Researcher: What surface does this nanobody cover on its target, the chemotaxis protein CheY from Sporocytophaga?

Target sequence: MPYFNTILLVDDDFVNNFITERTLRRSNIAREVKTVRNGEEALTFLTEQINRTPELIILDVNMPEMNGIDFLKNFKKMVLEKNIKVVLLTSVISPGQESSISRLGFEDIMIKPFTEEKLLKILKKDLIAR

Starting nanobody: QVQLQESGGGLVQAGGSLRLSCKASGIISNIKYETWYRQAPGKERELVALILSDGDSNTVDSVKGRFTISRDNVQNTVYLEMNNLKPEDTAVYYCNAKGPGTEGTYWGQGTQVTVSS

Backbone model:
């Protein structure tokens, strides 16, 4: 049984999206992986696809148009936000970006590349924190 | 270092086929993945296809079903099979290889593909 029904992957990089989606499918972590290429597409998916609400968002911080932090600001205002886990996936993060993400209430940052091991460590941390 | 050399470009009629080759030489054991890009006159370079070191591959939607990427690990050559070519496929095609972390990427010189109507 997969951990999640739907994961939303938000990243503008075609190569990273292919690698990450392939890892998620091979590890049977998700039944469905939806990939979008920027924050605006992510918000549109969340508002227009109400019966496919993801349980996890894997979000790149550095994207053109609507970047990951701008996405989080808008996402924080949504009613369904509290029911969705967010993991940030990035190659580089500045102290300013990290502070902004923390102030918005998001703590789970993964440095690329995406791996099942890194994700499971984050998910197990949530279980233990009870 | 890695050197890449493309070949197989040329002039072809619409509906025709070409097979591009990208031969890698030098220190190639560290290549993580290869890609094909193309650039039409006056346009930005765009990704067309990728292949990972384990052979898994994908193509962008605009060429899905028409283009196939593959690799011959004995000859260290990556291929782009292009079928049902359209005038819109006219471009210089570049091979690219991604090395480990700090080495960055390597580019070929490009090969011209021209599809006549």
């Amino acid at each position: 049984m997969p951990y999640f029904n739907t994961i939303l992957l938000v990243d503008d990089d075609f190569v990273n999206n292919f690698i990450t989606e392939r890892t998620l499918r091979r590890s049977n972590i998700a039944r469905e992986v939806k990939t979008v290429r920027n924050g605006e597409e992510a918000l549109t998916f969340l508002t227009e696809q109400i019966n496919r609400t993801p349980e996890l968002i894997i979000l790149d911080v550095n994207m053109p148009e609507m970047n990951g932090i701008d996405f989080l600001k808008n996402f924080k205002k949504m009613v369904l936000e509290k029911n969705i886990k967010v993991v940030l996936l990035t190659s580089v993060i500045s102290p300013g970006q990290e502070s902004s993400i923390s102030r918005l209430g998001f703590e789970d940052i993964m440095i690329k590349p995406f791996t099942e091991e890194k994700l499971l460590k984050i998910l197990k941390k949530d279980l233990i924190a009870r | 270092q890695v050197q890449l050399q493309e070949s197989g470009g040329g002039l072809v009629q619409a509906g025709g086929s070409l097979r591009l080759s990208c031969k890698a030489s030098g220190i190639i054991s560290n290549i993580k993945y290869e890609t094909w890009y193309r650039q039409a006159p006056g346009k930005e370079r765009e990704l067309v296809a990728l292949i990972l070191s384990d052979g898994d591959s994908n193509t962008v939607d605009s060429v899905k079903g028409r283009f196939t990427i593959s690799r011959d690990n004995v000859q260290n050559t990556v291929y782009l099979e292009m079928n049902n070519l359209k005038p819109e496929d006219t471009a210089v095609y570049y091979c690219n290889a991604k090395g480990p972390g700090t080495e960055g990427t390597y580019w070929g010189q490009g090969t011209q593909v021209t599809v006549s109507s």

Modeller: It covers a helical face. Binder Tyr33, Leu47, Leu50, Leu52, Asn58 and Val60 lie over a hydrophobic patch formed by target Phe14, Val15, Phe18 and Ile19. Beside it, binder Asp54 and Asp56 each form salt bridges with target Arg22 and Arg26. All structures and binding effects here come from computation, not measurement. Each mutant is compared with the parent, meaning the best nanobody design so far.

Researcher: In which direction does D54E+D56E+S57I move binding?

Modeller: Downward: predicted binding deteriorates. In the parent's CDR2, both aspartates pair with the target arginines, while Ser57 only grazes target Phe18. The mutant has no reliable pose. Glutamate keeps the charge but adds length, which may spoil the pairing, though Ile57 could also be responsible.

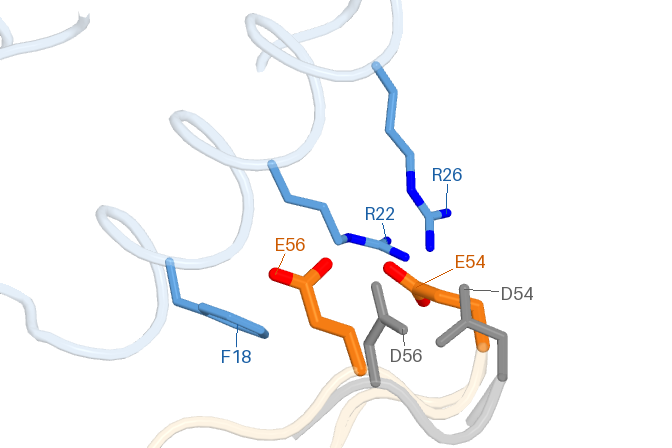
D54E and D56E laid onto the parent's pose, with old side chains gray, new ones orange, and target Phe18, Arg22 and Arg26 blue. Throughout, dashed lines are the polar contacts of just the one model drawn; some don't hold up in repeat predictions, and the text doesn't count them.

Researcher: How would D54N+S57M change engagement with the target?

Modeller: It is expected to weaken engagement, and the mutant cannot be placed with confidence. Asparagine lacks the charge that binder Asp54 offers target Arg22 and Arg26. That is a plausible cost, but it cannot be separated from the bulkier Met57.

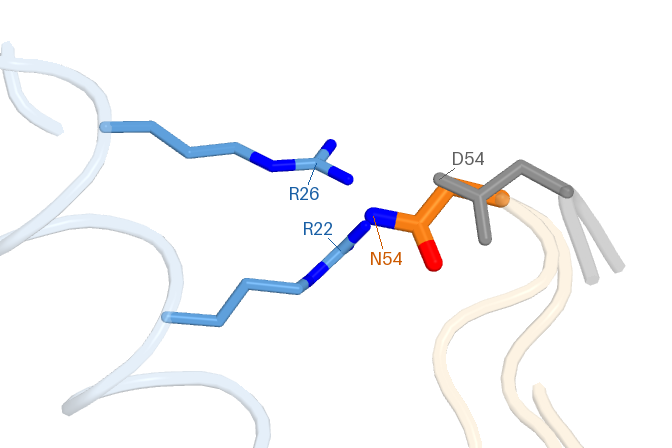
D54N laid onto the parent's pose beside target Arg22 and Arg26.

Researcher: Is the L52Y mutant a better binder than the parent?

Modeller: No, it's predicted to be poorer. Leu52 in CDR2 nestles against target Phe18, Ile19 and Arg22. Tyrosine's broad ring may not fit there, although no dependable pose emerges to confirm that.

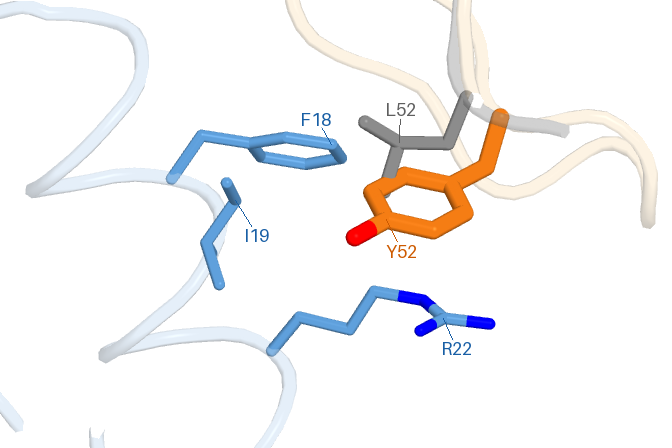
L52Y with target Phe18, Ile19 and Arg22.

Researcher: Is P100R an upgrade or a downgrade?

Modeller: Neither; it's modelled as a sideways move. Neither proline nor arginine at this CDR3 position keeps a steady hold on the target. Binder Asp56 loses its packing against target Phe18 at no evident cost, and the parent stays as it is.

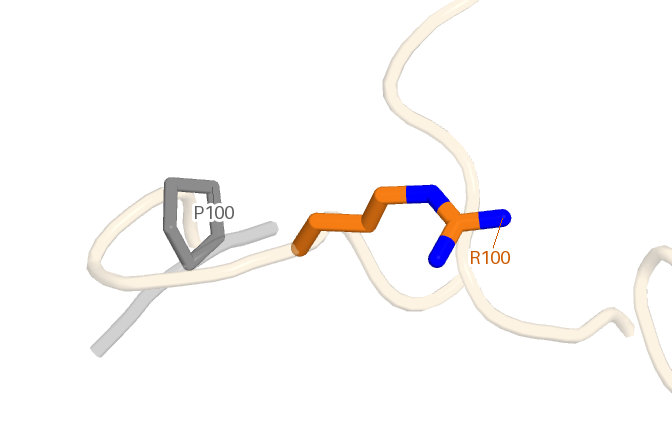
P100R, with no target residue close enough to be drawn.

Researcher: Does L50D improve binding, or is it a liability?

Modeller: It's a predicted liability. Leu50 in CDR2 rests on target Phe14, Val15 and Phe18, and the mutant has no convincing pose. Burying a carboxylate among those nonpolar side chains would probably strip its water without offering a partner.

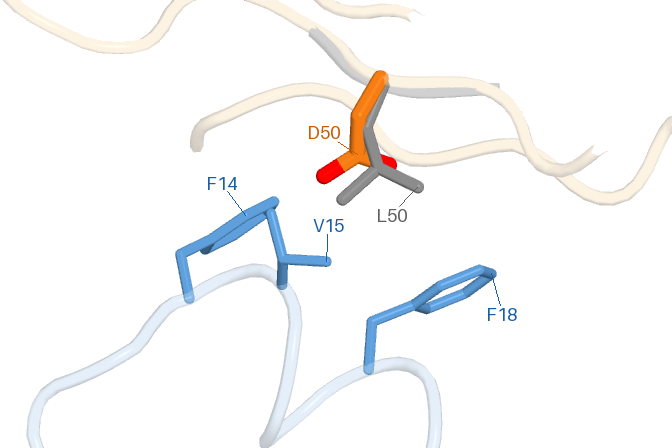
L50D laid onto the parent's pose beside target Phe14, Val15 and Phe18.

Researcher: Evaluate K32Y+Y33F+D54F: better binder, worse binder, or equivalent?

Modeller: Better binder, by prediction, and it becomes the parent. In CDR1, Lys32 has no stable contact, whereas Tyr32 packs against target Ile19, Pro113 and Thr115 and hydrogen-bonds to Thr23 and the Phe114 backbone. Binder Phe33 keeps target Val15 and adds Ile19 and Pro113. Binder Phe54 trades salt bridges for packing against target Arg22 and Arg26, whose flat charged groups can suit an aromatic ring.

Elsewhere, binder Leu47 gains target Val15, and the binder's Pro100 backbone hydrogen-bonds to target Lys118. Binder Leu50 and Val60 leave target Phe14, and binder Asp56 loses its bridge to target Arg26. The wider footprint probably helps, but no single mutation can take the credit.

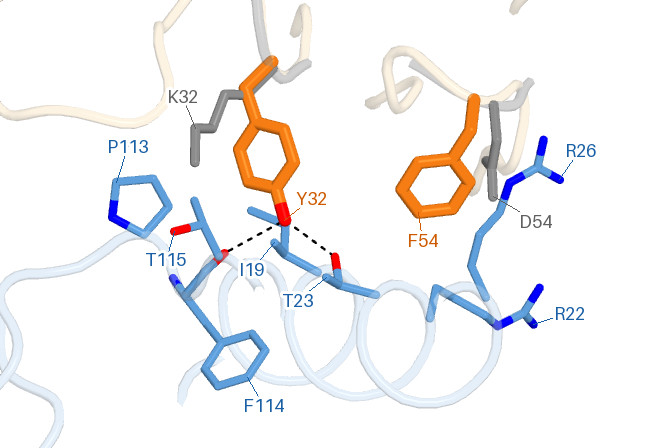
K32Y and D54F, with the old binder laid onto the new pose, near target Ile19, Arg22, Thr23, Arg26 and Pro113 to Thr115.

Researcher: On this parent, which way does P100R move binding?

Modeller: Upward: computed binding improves, and Arg100 is carried forward. It forms a salt bridge with target Glu116 in place of the backbone bond to Lys118, while binder Phe33 loses target Pro113. This mutation is neutral in the starting design, so the intervening changes may bring CDR3 within reach of the acidic residue.

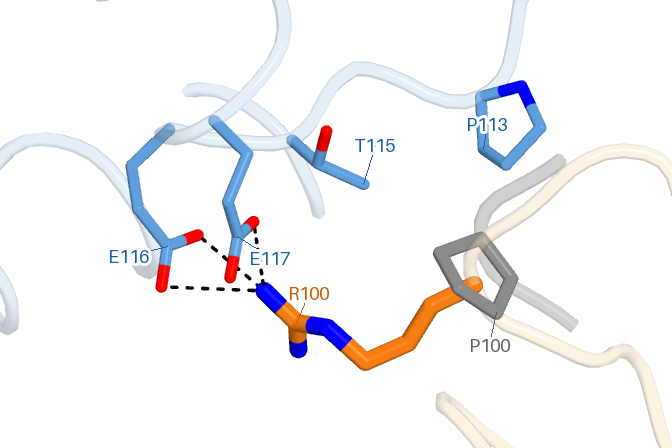
P100R with target Pro113, Thr115, Glu116 and Glu117.

Researcher: What would L50M+D56E do to engagement?

Modeller: It is predicted to weaken engagement greatly. Binder Met50 keeps target Val15 and Phe18 and adds Ile19. Binder Glu56 retains the packing and salt bridge with target Arg22 but loses Phe18. These modest shifts don't explain so large a drop, though ordering two more flexible side chains may contribute.

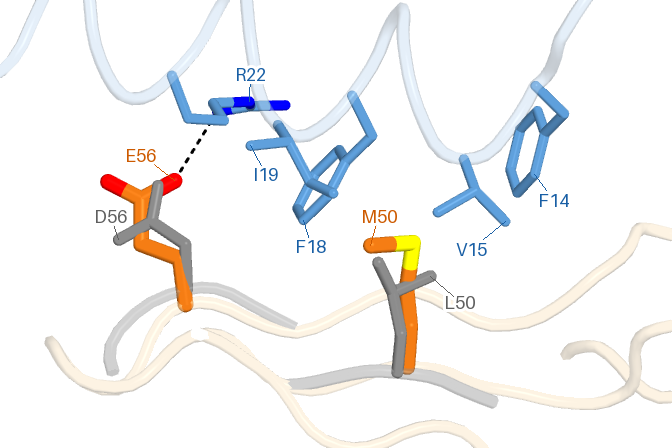
L50M and D56E with target Phe14, Val15, Phe18, Ile19 and Arg22.

Researcher: Does L50I+K98R make a better binder than the parent?

Modeller: Yes, it's the better binder as modelled, and both mutations are kept. Binder Ile50 adds target Ile19 to Val15 and Phe18, as methionine does, but with a stiffer, branched side chain. In CDR3, Arg98 preserves lysine's packing against target Pro113 and adds a hydrogen bond to the backbone of target Lys112. Either mutation, or both, could supply the gain.

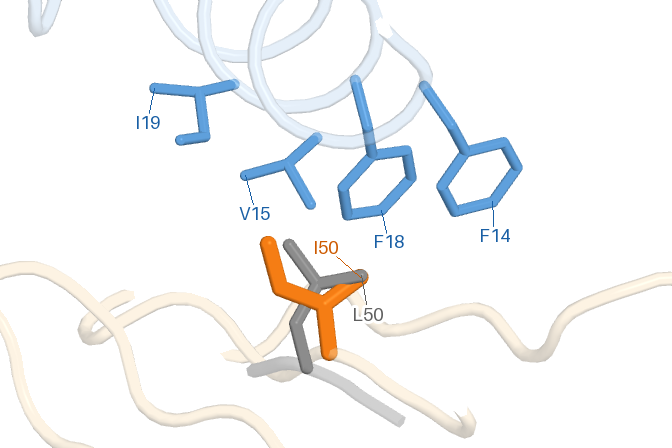
L50I with target Phe14, Val15, Phe18 and Ile19.

Researcher: For binding, is F54D+S57T an upgrade or a downgrade?

Modeller: A large predicted downgrade, with no trustworthy pose. Restoring binder Asp54 removes the ring lying against target Arg22 and Arg26. This parent may prefer packing to charge pairing there, although Thr57, replacing a serine that just brushes target Phe18, could share the blame.

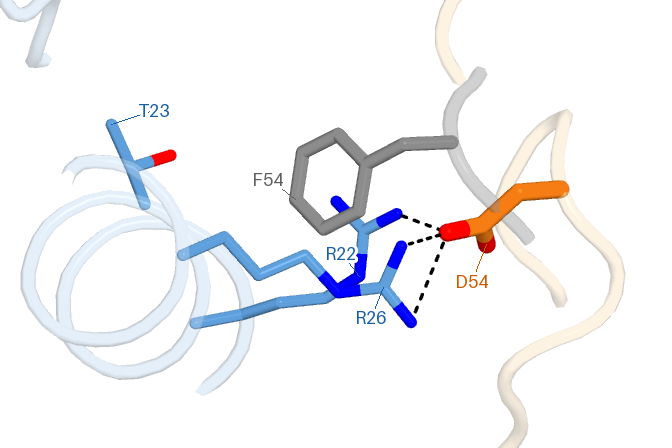
F54D with target Arg22, Thr23 and Arg26.

Researcher: Is F54I+N58S an improvement or a liability?

Modeller: It's computed to be a serious liability. Binder Ile54 keeps target Arg26 but loses Arg22, and the shorter Ser58 in CDR2 keeps target Phe18 but loses Phe14. A salt bridge that the parent's Arg100 makes with target Glu117 also disappears. Both smaller side chains cover less of the target, which may account for the decline.

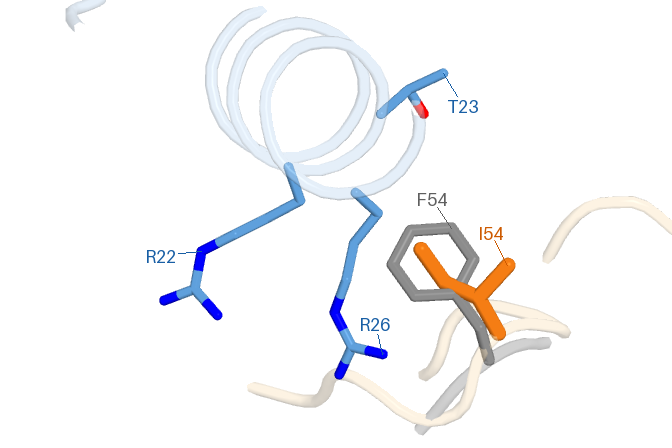
F54I with target Arg22, Thr23 and Arg26.

Researcher: How does I50V+F54Y+S57T rate: better, worse, or equivalent?

Modeller: A far worse binder, in the prediction. Binder Val50 holds only target Phe18, giving up Val15 and Ile19. Binder Tyr54 stays against target Arg26 and hydrogen-bonds to Thr23, but leaves Arg22. Binder Thr57, like serine, only skims target Phe18, and binder Asp56 stops packing against target Phe18 and Arg22. The new hydrogen bond apparently cannot repay so much lost packing.

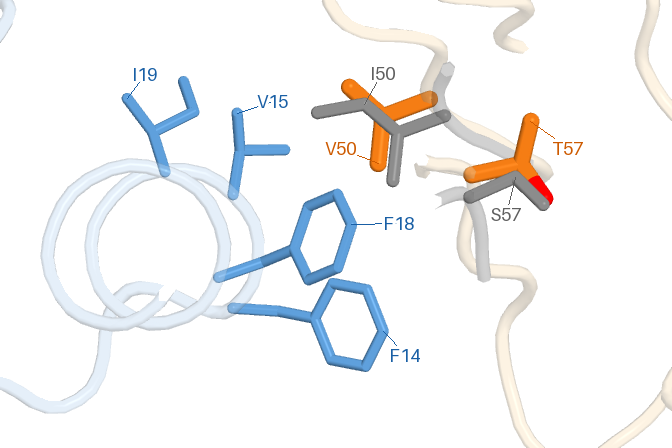
I50V and S57T with target Phe14, Val15, Phe18 and Ile19.

Researcher: For L52F, what is the direction of any change in binding?

Modeller: Sharply downward: modelled binding deteriorates. Binder Leu52's fit against target Phe18, Ile19 and Arg22 gives way to an uncertain pose. Phenylalanine lacks tyrosine's hydroxyl and still fares badly, suggesting that the ring's size or shape is the trouble.

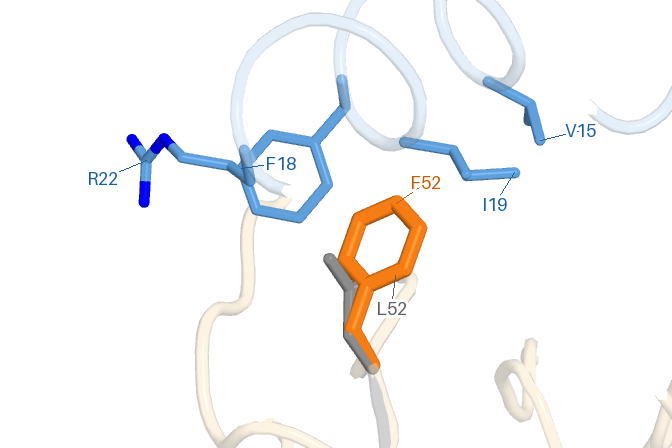
L52F laid onto the parent's pose beside target Val15, Phe18, Ile19 and Arg22.

Researcher: How would Y32V+F33L+I50W alter engagement?

Modeller: It is expected to weaken engagement severely, and no clear pose emerges. In the parent, all three binder positions touch target Ile19. Valine cannot make Tyr32's side-chain hydrogen bonds, leucine removes Phe33's ring, and tryptophan may overfill the space beside target Val15 and Phe18. Their separate costs are unresolved here.

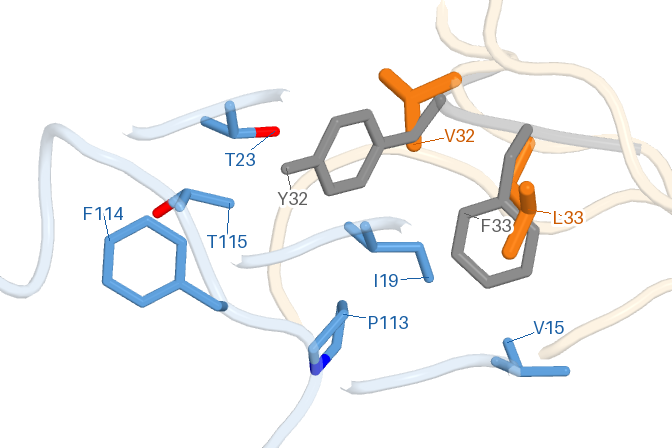
Y32V and F33L laid onto the parent's pose near target Val15, Ile19, Thr23 and Pro113 to Thr115.

Researcher: Would L52R+S57D bind better than the parent?

Modeller: No, it's predicted to be much poorer, and its placement is uncertain. Binder Arg52 would put a long, positive side chain where leucine meets target Phe18, Ile19 and the already positive Arg22. Crowding and repulsion are both plausible, while binder Asp57 adds a charge near target Phe18.

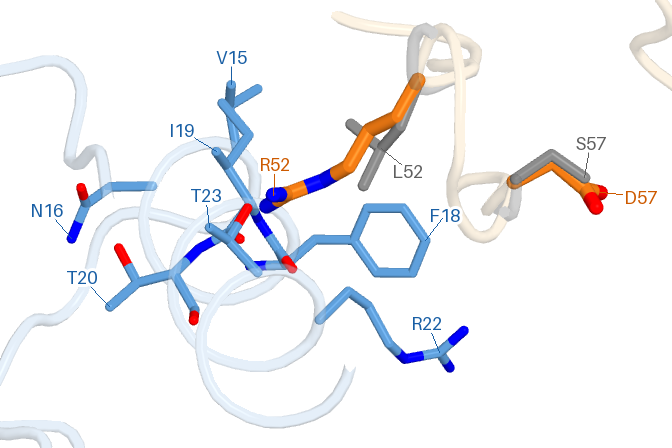
L52R and S57D laid onto the parent's pose, with target residues including Phe18, Ile19 and Arg22.

Researcher: Is F33L alone an upgrade or a downgrade?

Modeller: A steep downgrade in computed binding. Binder Phe33 lies against target Val15 and Ile19, while the leucine mutant has no reliable pose. Hydrophobicity alone seems insufficient; the ring's reach or flat shape probably matters.

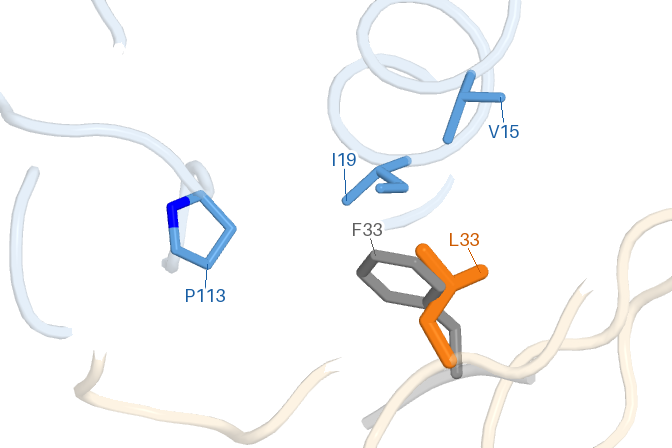
F33L laid onto view with target Val15, Ile19 and Pro113.

Researcher: Does Y32S help binding, or is it a liability?

Modeller: It's a major predicted liability. The parent's Tyr32 packs against target Ile19, Pro113, Phe114 and Thr115 and hydrogen-bonds to Thr23 and the Phe114 backbone. Serine makes no lasting contact. Binder Arg98 also loses target Lys112 and Pro113, and binder Arg100 loses target Glu116. Tyrosine therefore appears to span the target's helix and loop, helping hold CDR3 in place too.

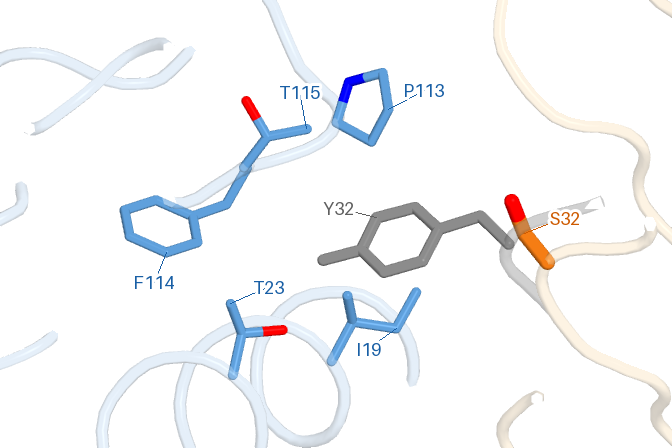
Y32S with target Ile19, Thr23, Pro113, Phe114 and Thr115.

Researcher: Which design comes out best overall?

Modeller: The one carrying K32Y+Y33F+L50I+D54F+K98R+P100R. It is predicted to bind far better than the starting nanobody, with moderate confidence in its modelled interface.

Final sequence: QVQLQESGGGLVQAGGSLRLSCKASGIISNIYFETWYRQAPGKERELVAIILSFGDSNTVDSVKGRFTISRDNVQNTVYLEMNNLKPEDTAVYYCNARGRGTEGTYWGQGTQVTVSS

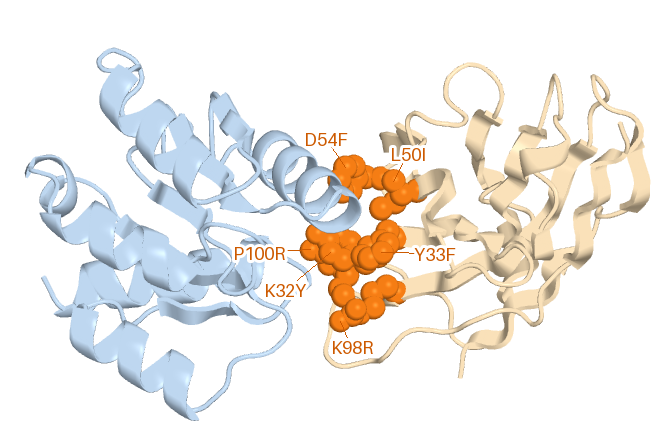
The whole final complex, with the target pale blue, the binder pale orange, and side chains that differ from the start as orange spheres.

Researcher: What does this target want from a binder?

Modeller: The predictions favor a closely fitted hydrophobic center, with binder Phe33, Leu47, Ile50 and Leu52 over target Phe14, Val15, Phe18 and Ile19. Single mutations give the clearest support for a ring at binder position 33, leucine at 52, and tyrosine at 32, which both packs and hydrogen-bonds between helix and loop.

Around that center, they favor binder Arg100 against target Glu116 and Glu117, provided the aromatic set at 32, 33 and 54 is present. With support only from combined mutations, they also favor binder Phe54 against target Arg22 and Arg26, Asp56 paired with target Arg22, Asn58 over target Phe14 and Phe18, and Arg98 at the target's Lys112 backbone.

They argue against shrinking binder positions 32 or 33, placing aromatic rings at 52, or burying an acid at 50. Every mutant that changes binder Asp56 or Ser57 also fares worse, though always alongside other mutations, so those positions warrant caution rather than a firm rule.